# Reshaping a nanobody against an antibiotic biosynthesis monooxygenase

The starting design is a 125-residue nanobody modelled against an antibiotic biosynthesis monooxygenase from Rubrobacteraceae. Every structure here is predicted, and every binding outcome is computed from those structures rather than measured.

Target sequence: MIAIFNSLPVKAGCEDEVVERFSGSRGNVQGFPGFVSMEVLKSEGEVLVITRWESREAFDGWVGSEEFKKAHSRGGAAELMSGRPKMSTFEVALERGPDGR

Starting design: EVQLVESGGGVVQPGGSLRLSCAASGFTSRFYVDYWYRQAAGIERELIASITSGGGTNYVDSVKGRFTISRDNSENTMYLQMNSLRAEDTGLYYCAKVVFESVGPVSYYDDEEYWGQGTLVTVSS

In silico complex, binder last:
């Protein structure tokens, strides 16, 4: 399992508007093979998007897909952003839930 | 600023092979995906293969096992090896590169999209 972190630097006061765009999104990522979860986190000046995938192959399959390209063919709301995003990739080494591991 | 030039198209018999090349000028340190599309007469352009900047590959079912996408970063060139060609593979083959500012389910930034001019592949006996 891997986790992809996309840190979006957001202009102060625009965090909720940035998050709202995920609410109406037509990305359909939740139906894509090997998708595990998505979380959209906010803090002052930042929105952090975390996706989890069963494998690197599953993530690559999504990014290379026509569905992904279409979701990105319509530019967004760069005016809400204060800088360039940062992407980080992690292998999930340990997971712990309410029922234990 | 990125320019793409395809080459390697031609006439080939069914069952034959061709290798297409897509030479890119310019570079980026940002995340990108390289694509091969094809367009048969009277049909919309269709994605057939892709390779991410990290090397992950994807294929549509109709070409799996017959086509292989690859990239030589030292020459800034992408390839499509096409084996076991069939008449239905006839068409104009385009390479494309999309430079993504972010890799998430929703885009907030304008992405940069580049296309080549196309190279013709004809499979006929």
């Amino acid at each position: 399992m891997i986790a992809i972190f996309n840190s979006l630097p957001v202009k102060a006061g625009c965090e909720d508007e940035v998050v709202e765009r995920f609410s109406g999104s037509r990305g359909n990522v939740q139906g894509f093979p090997g998708f595990v979860s998505m979380e959209v986190l906010k803090s002052e000046g930042e929105v952090l998007v975390i996706t989890r995938w069963e494998s690197r192959e599953a993530f690559d399959g999504w990014v290379g897909s026509e569905e992904f390209k279409k979701a990105h063919s319509r530019g967004g709301a760069a005016e809400l952003m204060s800088g360039r995003p940062k992407m980080s990739t992690f292998e999930v080494a340990l997971e712990r839930g309410p029922d234990g591991r | 600023e990125v320019q793409l030039v395809e080459s390697g198209g031609g006439v080939v018999q069914p069952g034959g092979s061709l290798r297409l090349s897509c030479a890119a000028s310019g570079f980026t340190s940002r995340f990108y995906v390289d694509y091969w599309y094809r367009q048969a007469a009277g049909i919309e352009r269709e994605l057939i293969a892709s390779i991410t900047s990290g090397g992950g590959t994807n294929y549509v079912d109709s070409v799996k096992g017959r086509f292989t996408i690859s990239r030589d970063n030292s020459e800034n060139t992408m390839y499509l090896q096409m084996n076991s060609l069939r008449a239905e593979d006839t068409g104009l083959y385009y390479c494309a590169k999309v430079v993504f500012e972010s890799v998430g389910p929703v885009s907030y930034y304008d992405d940069e999209e580049y296309w080549g001019q196309g190279t013709l592949v004809t499979v006929s006996s």

Residues are numbered sequentially along each chain, without an antibody numbering scheme. The binder's CDR3 loop supplies most of the interface, setting Val103, Pro105, Val106 and Tyr108 against a largely hydrophobic surface that includes target Phe22, Phe59, Trp62 and Phe68. Binder Glu101 and Glu113 form salt bridges with target Arg84 and Lys69, respectively. CDR1, CDR2 and nearby framework residues meet the mostly helical stretch from target Gly61 to Lys69.

Each variant is made from the best design so far, called the template, and compared with it.

## 1. Y35L/S50T/G104S

Q: True or false: relative to the starting design, Y35L/S50T/G104S would favor binding.

A: False; it is predicted to disfavor binding. In the template, binder Tyr35 rests on target Lys69, Ser50 hydrogen-bonds to the backbone of target Gly64, and the Gly104 backbone bonds to target His72. The variant cannot be placed reliably, so its contacts are unknown and no single mutation can be blamed.

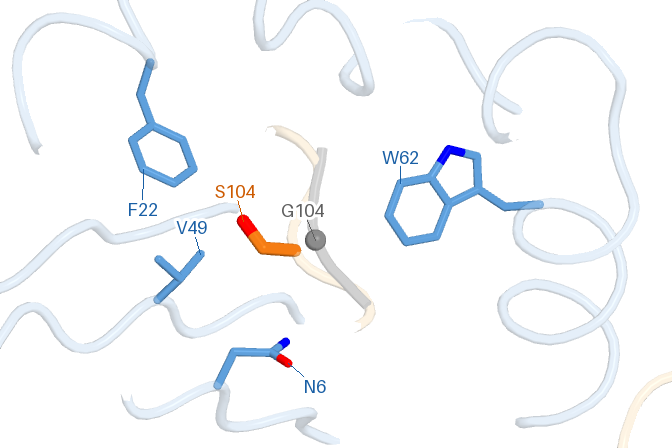
G104S beside target Asn6, Phe22, Val49 and Trp62, with the old residue in gray, the new in orange and the target's in blue. Each close-up shows one of several predicted models, with close polar atoms joined by dashes; the discussion ignores those that don't recur across predictions.

## 2. V103L/V106I/Y108V

Q: Does the V103L/V106I/Y108V variant bind the target more tightly than the template does?

A: Yes, more tightly, by prediction. Binder Leu103 keeps the contacts with target Phe59, Val63, Phe68 and Met87, though a backbone hydrogen bond to target Asn6 goes. Binder Ile106 stays against target Arg21 and Phe22. Binder Val108 gives up the tyrosine's contacts with target Val18 and Arg21 but retains its backbone bonds to target Ala77 and Ala78.

The redistributed hydrophobic bulk may fit this surface better, but the credit cannot be divided. All three mutations carry forward.

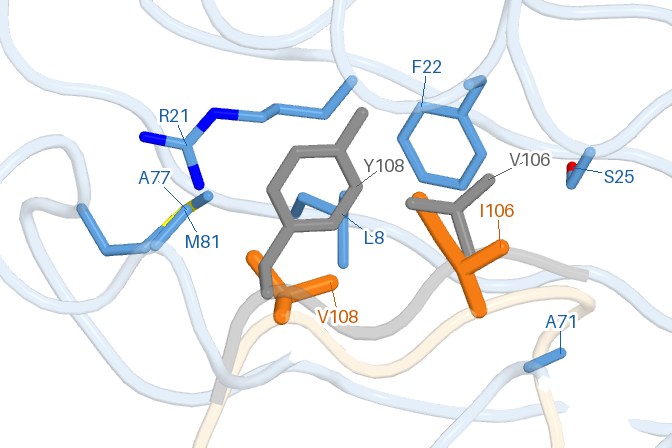
Y108V and V106I among target Leu8, Arg21, Phe22 and Met81.

## 3. F31M/Y35D/L103I

Q: What happens to binding if we go with F31M/Y35D/L103I?

A: Predicted binding gets much weaker, and no dependable complex emerges. In the template, binder Phe31 and Leu103 both touch target Met87, and reshaping them may loosen that cluster. Binder Asp35 could in principle pair with target Lys69, but it lacks the ring that lies against that lysine.

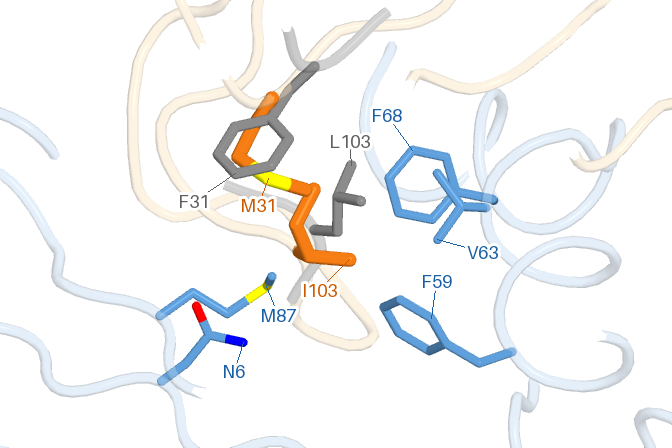
L103I and F31M near target Phe59, Val63, Phe68 and Met87.

## 4. S50R/F100W

Q: After S50R/F100W, how well does this binder bind?

A: Far less well than before, the prediction says. Binder Ser50 sits close against target Gly64, while binder Phe100 leans on target Phe68 and His72. Both replacements are larger, so crowding is plausible, although the variant's placement is too uncertain to show it.

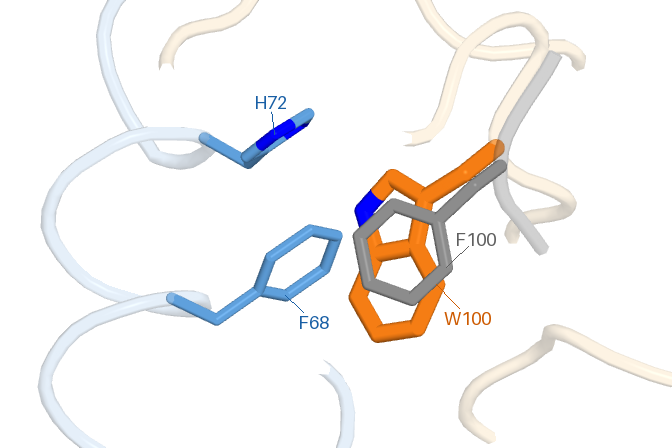
F100W beside target Phe68 and His72.

## 5. Y35L

Q: True or false: relative to the template, Y35L alone would favor binding.

A: False; it is expected to disfavor binding strongly, and the binder finds no convincing position. This isolates binder Tyr35, whose flat ring probably supports the long side chain of target Lys69 better than a branched leucine can. The setback is milder in variant 1, but both the template and the accompanying mutations differ there.

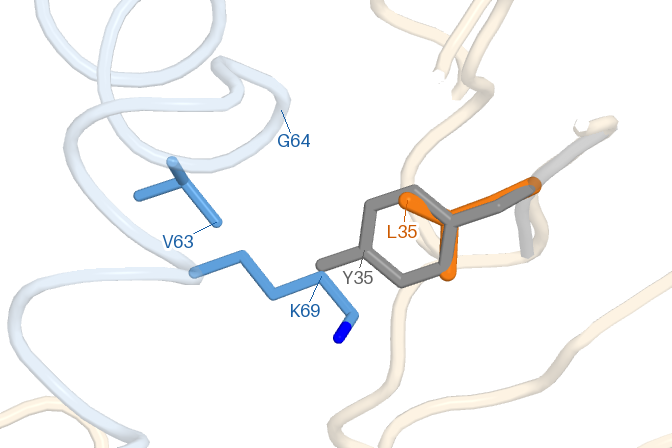
Y35L laid onto the template's pose, with target Val63, Gly64 and Lys69.

## 6. L103Y/P105W/I106S

Q: Does the L103Y/P105W/I106S variant bind more tightly than the template?

A: No, it is modelled as binding much less tightly, with no trustworthy arrangement. Binder Leu103 already has close hydrophobic neighbors, and Pro105 nestles against target Met38, Val49, Thr51 and Trp62. Two large aromatics may overfill these spaces, while binder Ser106 offers target Phe22 little nonpolar surface.

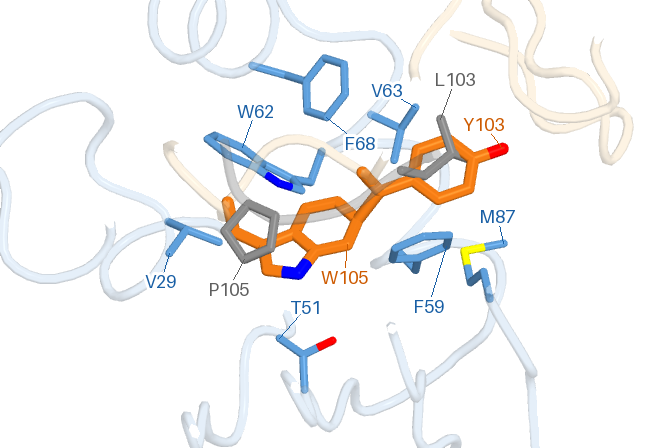
P105W and L103Y among target Val29, Thr51, Phe59, Trp62 and Phe68.

## 7. F31L/L103I/S107I

Q: What happens to binding with F31L/L103I/S107I?

A: Computed binding falls sharply, and the new contacts cannot be read with confidence. Two mutations alter the binder's packing around target Met87, and the third replaces a small serine beside target His72. L103I also appears in variant 3, which suggests that branching near the backbone fits poorly there, but neither variant isolates it.

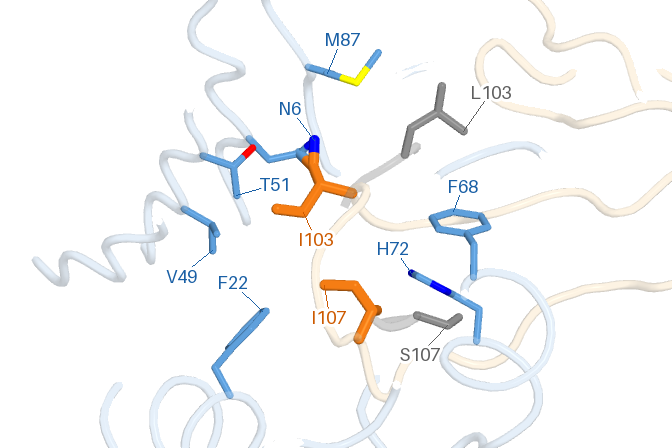
L103I and S107I with target Asn6, Phe68, His72 and Met87.

## 8. G104A

Q: After G104A, how well does the nanobody bind?

A: Probably better than before, going by the prediction. Binder Ala104 keeps the backbone hydrogen bond to target His72 and adds packing against target Asn6 and Phe22. Nearby, binder Leu103 gains a backbone bond to target Asn6, and Ile106 reaches target Arg26. The added methyl seems to fill a small gap and may also steady the loop. G104A joins the template.

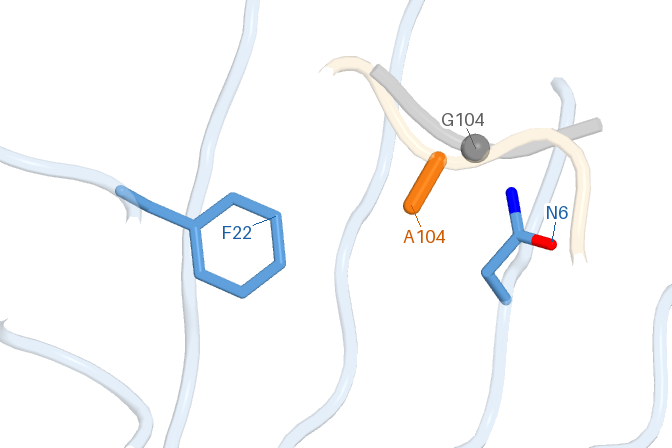
G104A next to target Asn6 and Phe22.

## 9. V98F

Q: True or false: relative to the template, V98F would favor binding.

A: False; the prediction is weaker binding. Binder Val98 touches target Lys69, and phenylalanine extends that contact to target Phe68 and His72. However, binder Phe100 loses target His72, and Pro105 loses target Val49. The new ring may displace a useful neighbor, at a cost that new hydrogen bonds from binder Tyr37 do not repay.

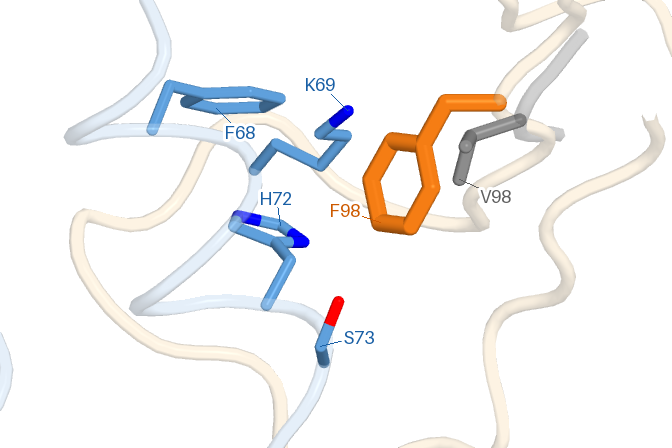
V98F beside target Phe68, Lys69, His72 and Ser73.

## 10. I106Y/S107N

Q: Does the I106Y/S107N variant bind the target more tightly than the template does?

A: Yes, it is predicted to bind more tightly. Binder Tyr106 leaves target Arg21 but keeps target Phe22 and Arg26, reaches Gly27, Val29 and Ala71, and hydrogen-bonds to the Gly27 backbone. Binder Asn107 preserves the serine's contacts and adds hydrogen bonds to target Arg26 and the Arg74 backbone.

These polar links to the target's loops plausibly outweigh contacts lost at binder Leu103 and Pro105. The mutations carry forward as a pair, their separate contributions unknown.

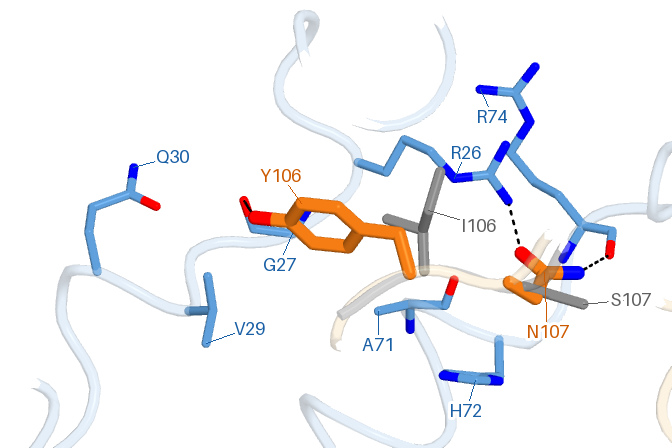
I106Y and S107N with target Arg26, Gly27, Val29, His72 and Arg74.

## 11. A104G/N107G

Q: What happens to binding if we go with A104G/N107G?

A: It is expected to get much weaker, and no reliable binding mode appears. The binder loses both the methyl against target Asn6 and Phe22 and the amide that can hydrogen-bond to the target's loops. Two glycines may also leave CDR3 too flexible to hold its shape.

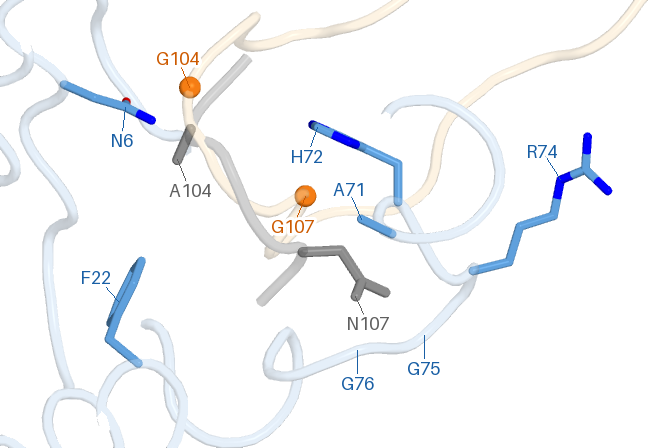
N107G and A104G near target Asn6, Phe22, His72 and Arg74.

## 12. E101D/N107K

Q: After E101D/N107K, how well does this binder bind?

A: Probably less well than before, as modelled. Binder Asp101 keeps the salt bridge to target Arg84. Binder Lys107 gains contacts with target Ala71, Gly75 and Gly76 but drops the hydrogen bonds to target Arg21, Arg26 and Arg74. Binder Tyr106 also loses its bond to target Gly27. The broken network is a likely cause, though the shorter acid may contribute.

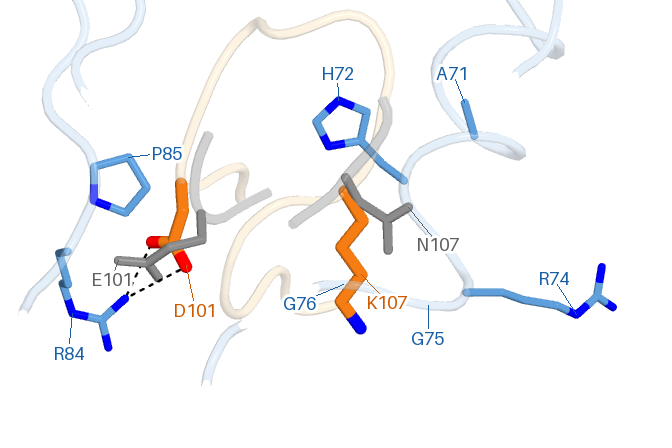
N107K and E101D with target Ala71, His72, Gly75, Arg84 and Pro85.

## 13. L103E/Y106F/N107T

Q: True or false: compared with the template, L103E/Y106F/N107T would favor binding.

A: False; predicted binding is far weaker. Binder Glu103 brings a charge into hydrophobic surroundings and loses target Val63 and Phe68. Binder Phe106, lacking a hydroxyl, makes no bond to target Gly27, and Thr107 retains only the packing against target His72. Burying a charge and shedding hydrogen bonds could each be costly, despite new bonds to target Asn6 and Glu66.

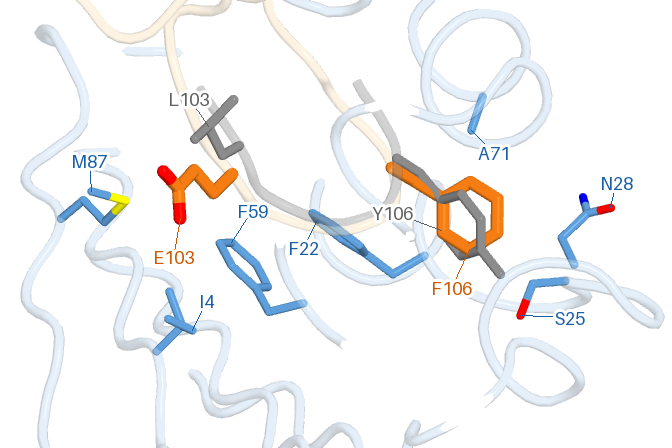
Y106F and L103E among target Phe22, Ser25, Phe59, Ala71 and Met87.

## 14. Y35D/N58Y/Y109M

Q: Does the Y35D/N58Y/Y109M variant bind more tightly than the template?

A: No, much less tightly in the computation, and its position is unresolved. Binder Asn58 only grazes the target, whereas Tyr109 lies against target Met81 and Pro85 and bonds to the Gly83 backbone. Methionine has no hydroxyl to offer there. Losing binder Tyr35 might be enough to explain the drop, given variant 5, but the three effects cannot be separated.

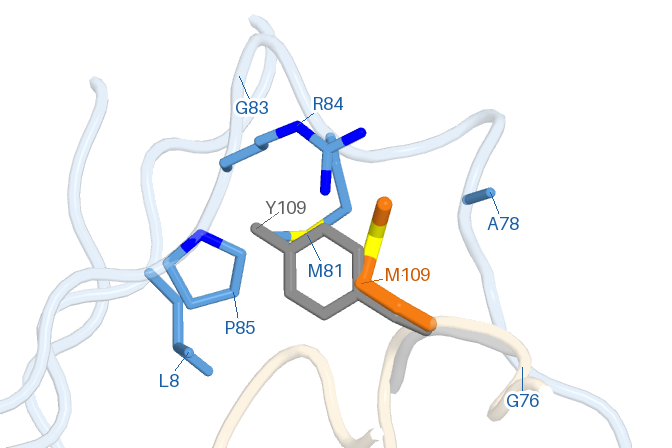
Y109M beside target Met81, Gly83, Arg84 and Pro85.

## 15. D111L

Q: What happens to binding with D111L?

A: Modelled binding gets much weaker. Binder Leu111 still touches target His72 but cannot make the aspartate's hydrogen bond to it. Binder Asn107 also loses its bonds to target Arg21 and Arg26, suggesting that binder Asp111 helps position the surrounding loop.

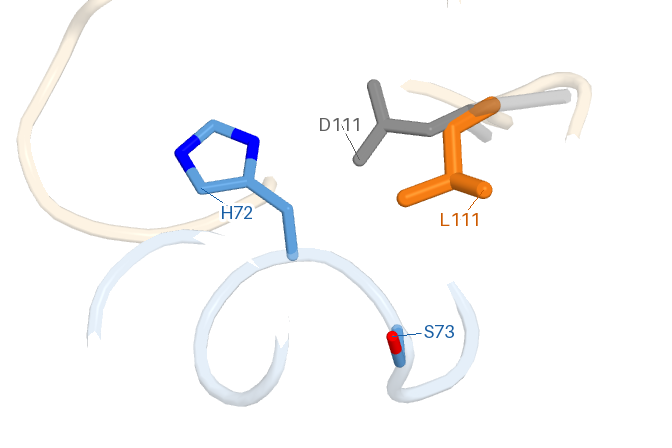
D111L next to target His72 and Ser73.

## 16. Y35W/L103K/Y109G

Q: After Y35W/L103K/Y109G, how well does the nanobody bind?

A: It is predicted to bind far less well, with no credible complex to inspect. Binder Lys103 would put a charge among target Phe59, Val63 and Phe68, and binder Gly109 has no side chain to lay on target Met81 and Pro85. Binder Trp35 remains aromatic but may be too bulky. Any of these could contribute.

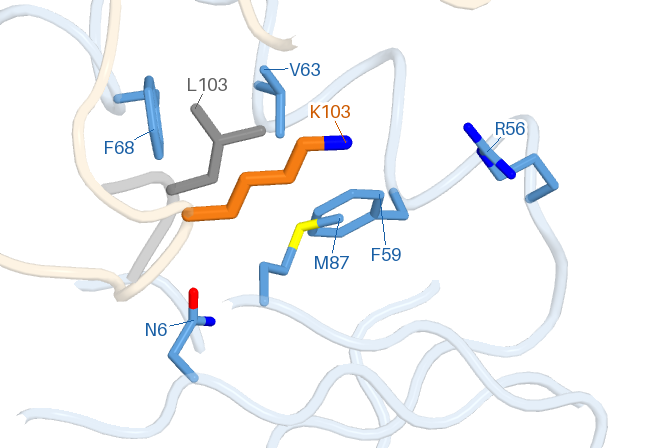
L103K among target Phe59, Val63, Phe68 and Met87.

## The resulting design and what the target wants

The best design is variant 10, which carries V103L/G104A/V106Y/S107N/Y108V relative to the start and is predicted to bind far better than the starting design.

Final sequence: EVQLVESGGGVVQPGGSLRLSCAASGFTSRFYVDYWYRQAAGIERELIASITSGGGTNYVDSVKGRFTISRDNSENTMYLQMNSLRAEDTGLYYCAKVVFESLAPYNVYDDEEYWGQGTLVTVSS

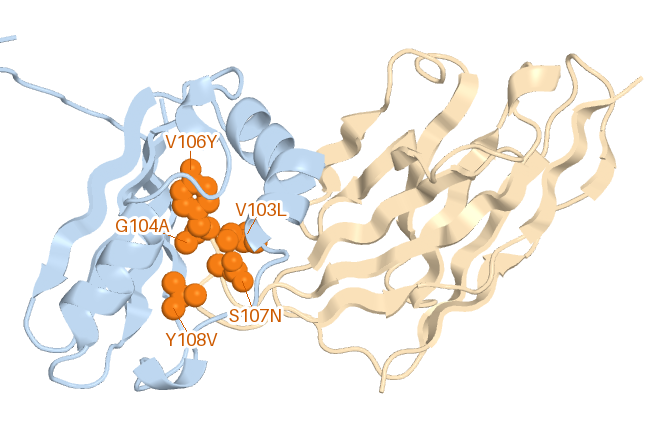
The whole final complex, with the target in pale blue, the binder in pale orange and side chains that differ from the start as orange spheres.

The predictions favor a CDR3 with a compact hydrophobic center. Binder Leu103 meets target Phe59, Val63, Phe68 and Met87, while binder Ala104, Pro105 and Val108 cover target Phe22, Met38 and Met81. Around that center they favor side chains that form hydrogen bonds: binder Tyr106, Asn107 and Tyr109 toward the target's loops, and binder Asp111 toward target His72. Binder Tyr35 against target Lys69 appears important too, and the best design retains Phe100 and the salt bridges from binder Glu101 and Glu113.

Single mutations argue against leucine at binder positions 35 and 111 and phenylalanine at 98. Less certainly, because they occur only in combinations, the predictions also disfavor a charge or isoleucine at 103, extra bulk at 50, 100 or 105, and replacing Tyr106, Asn107 or Tyr109.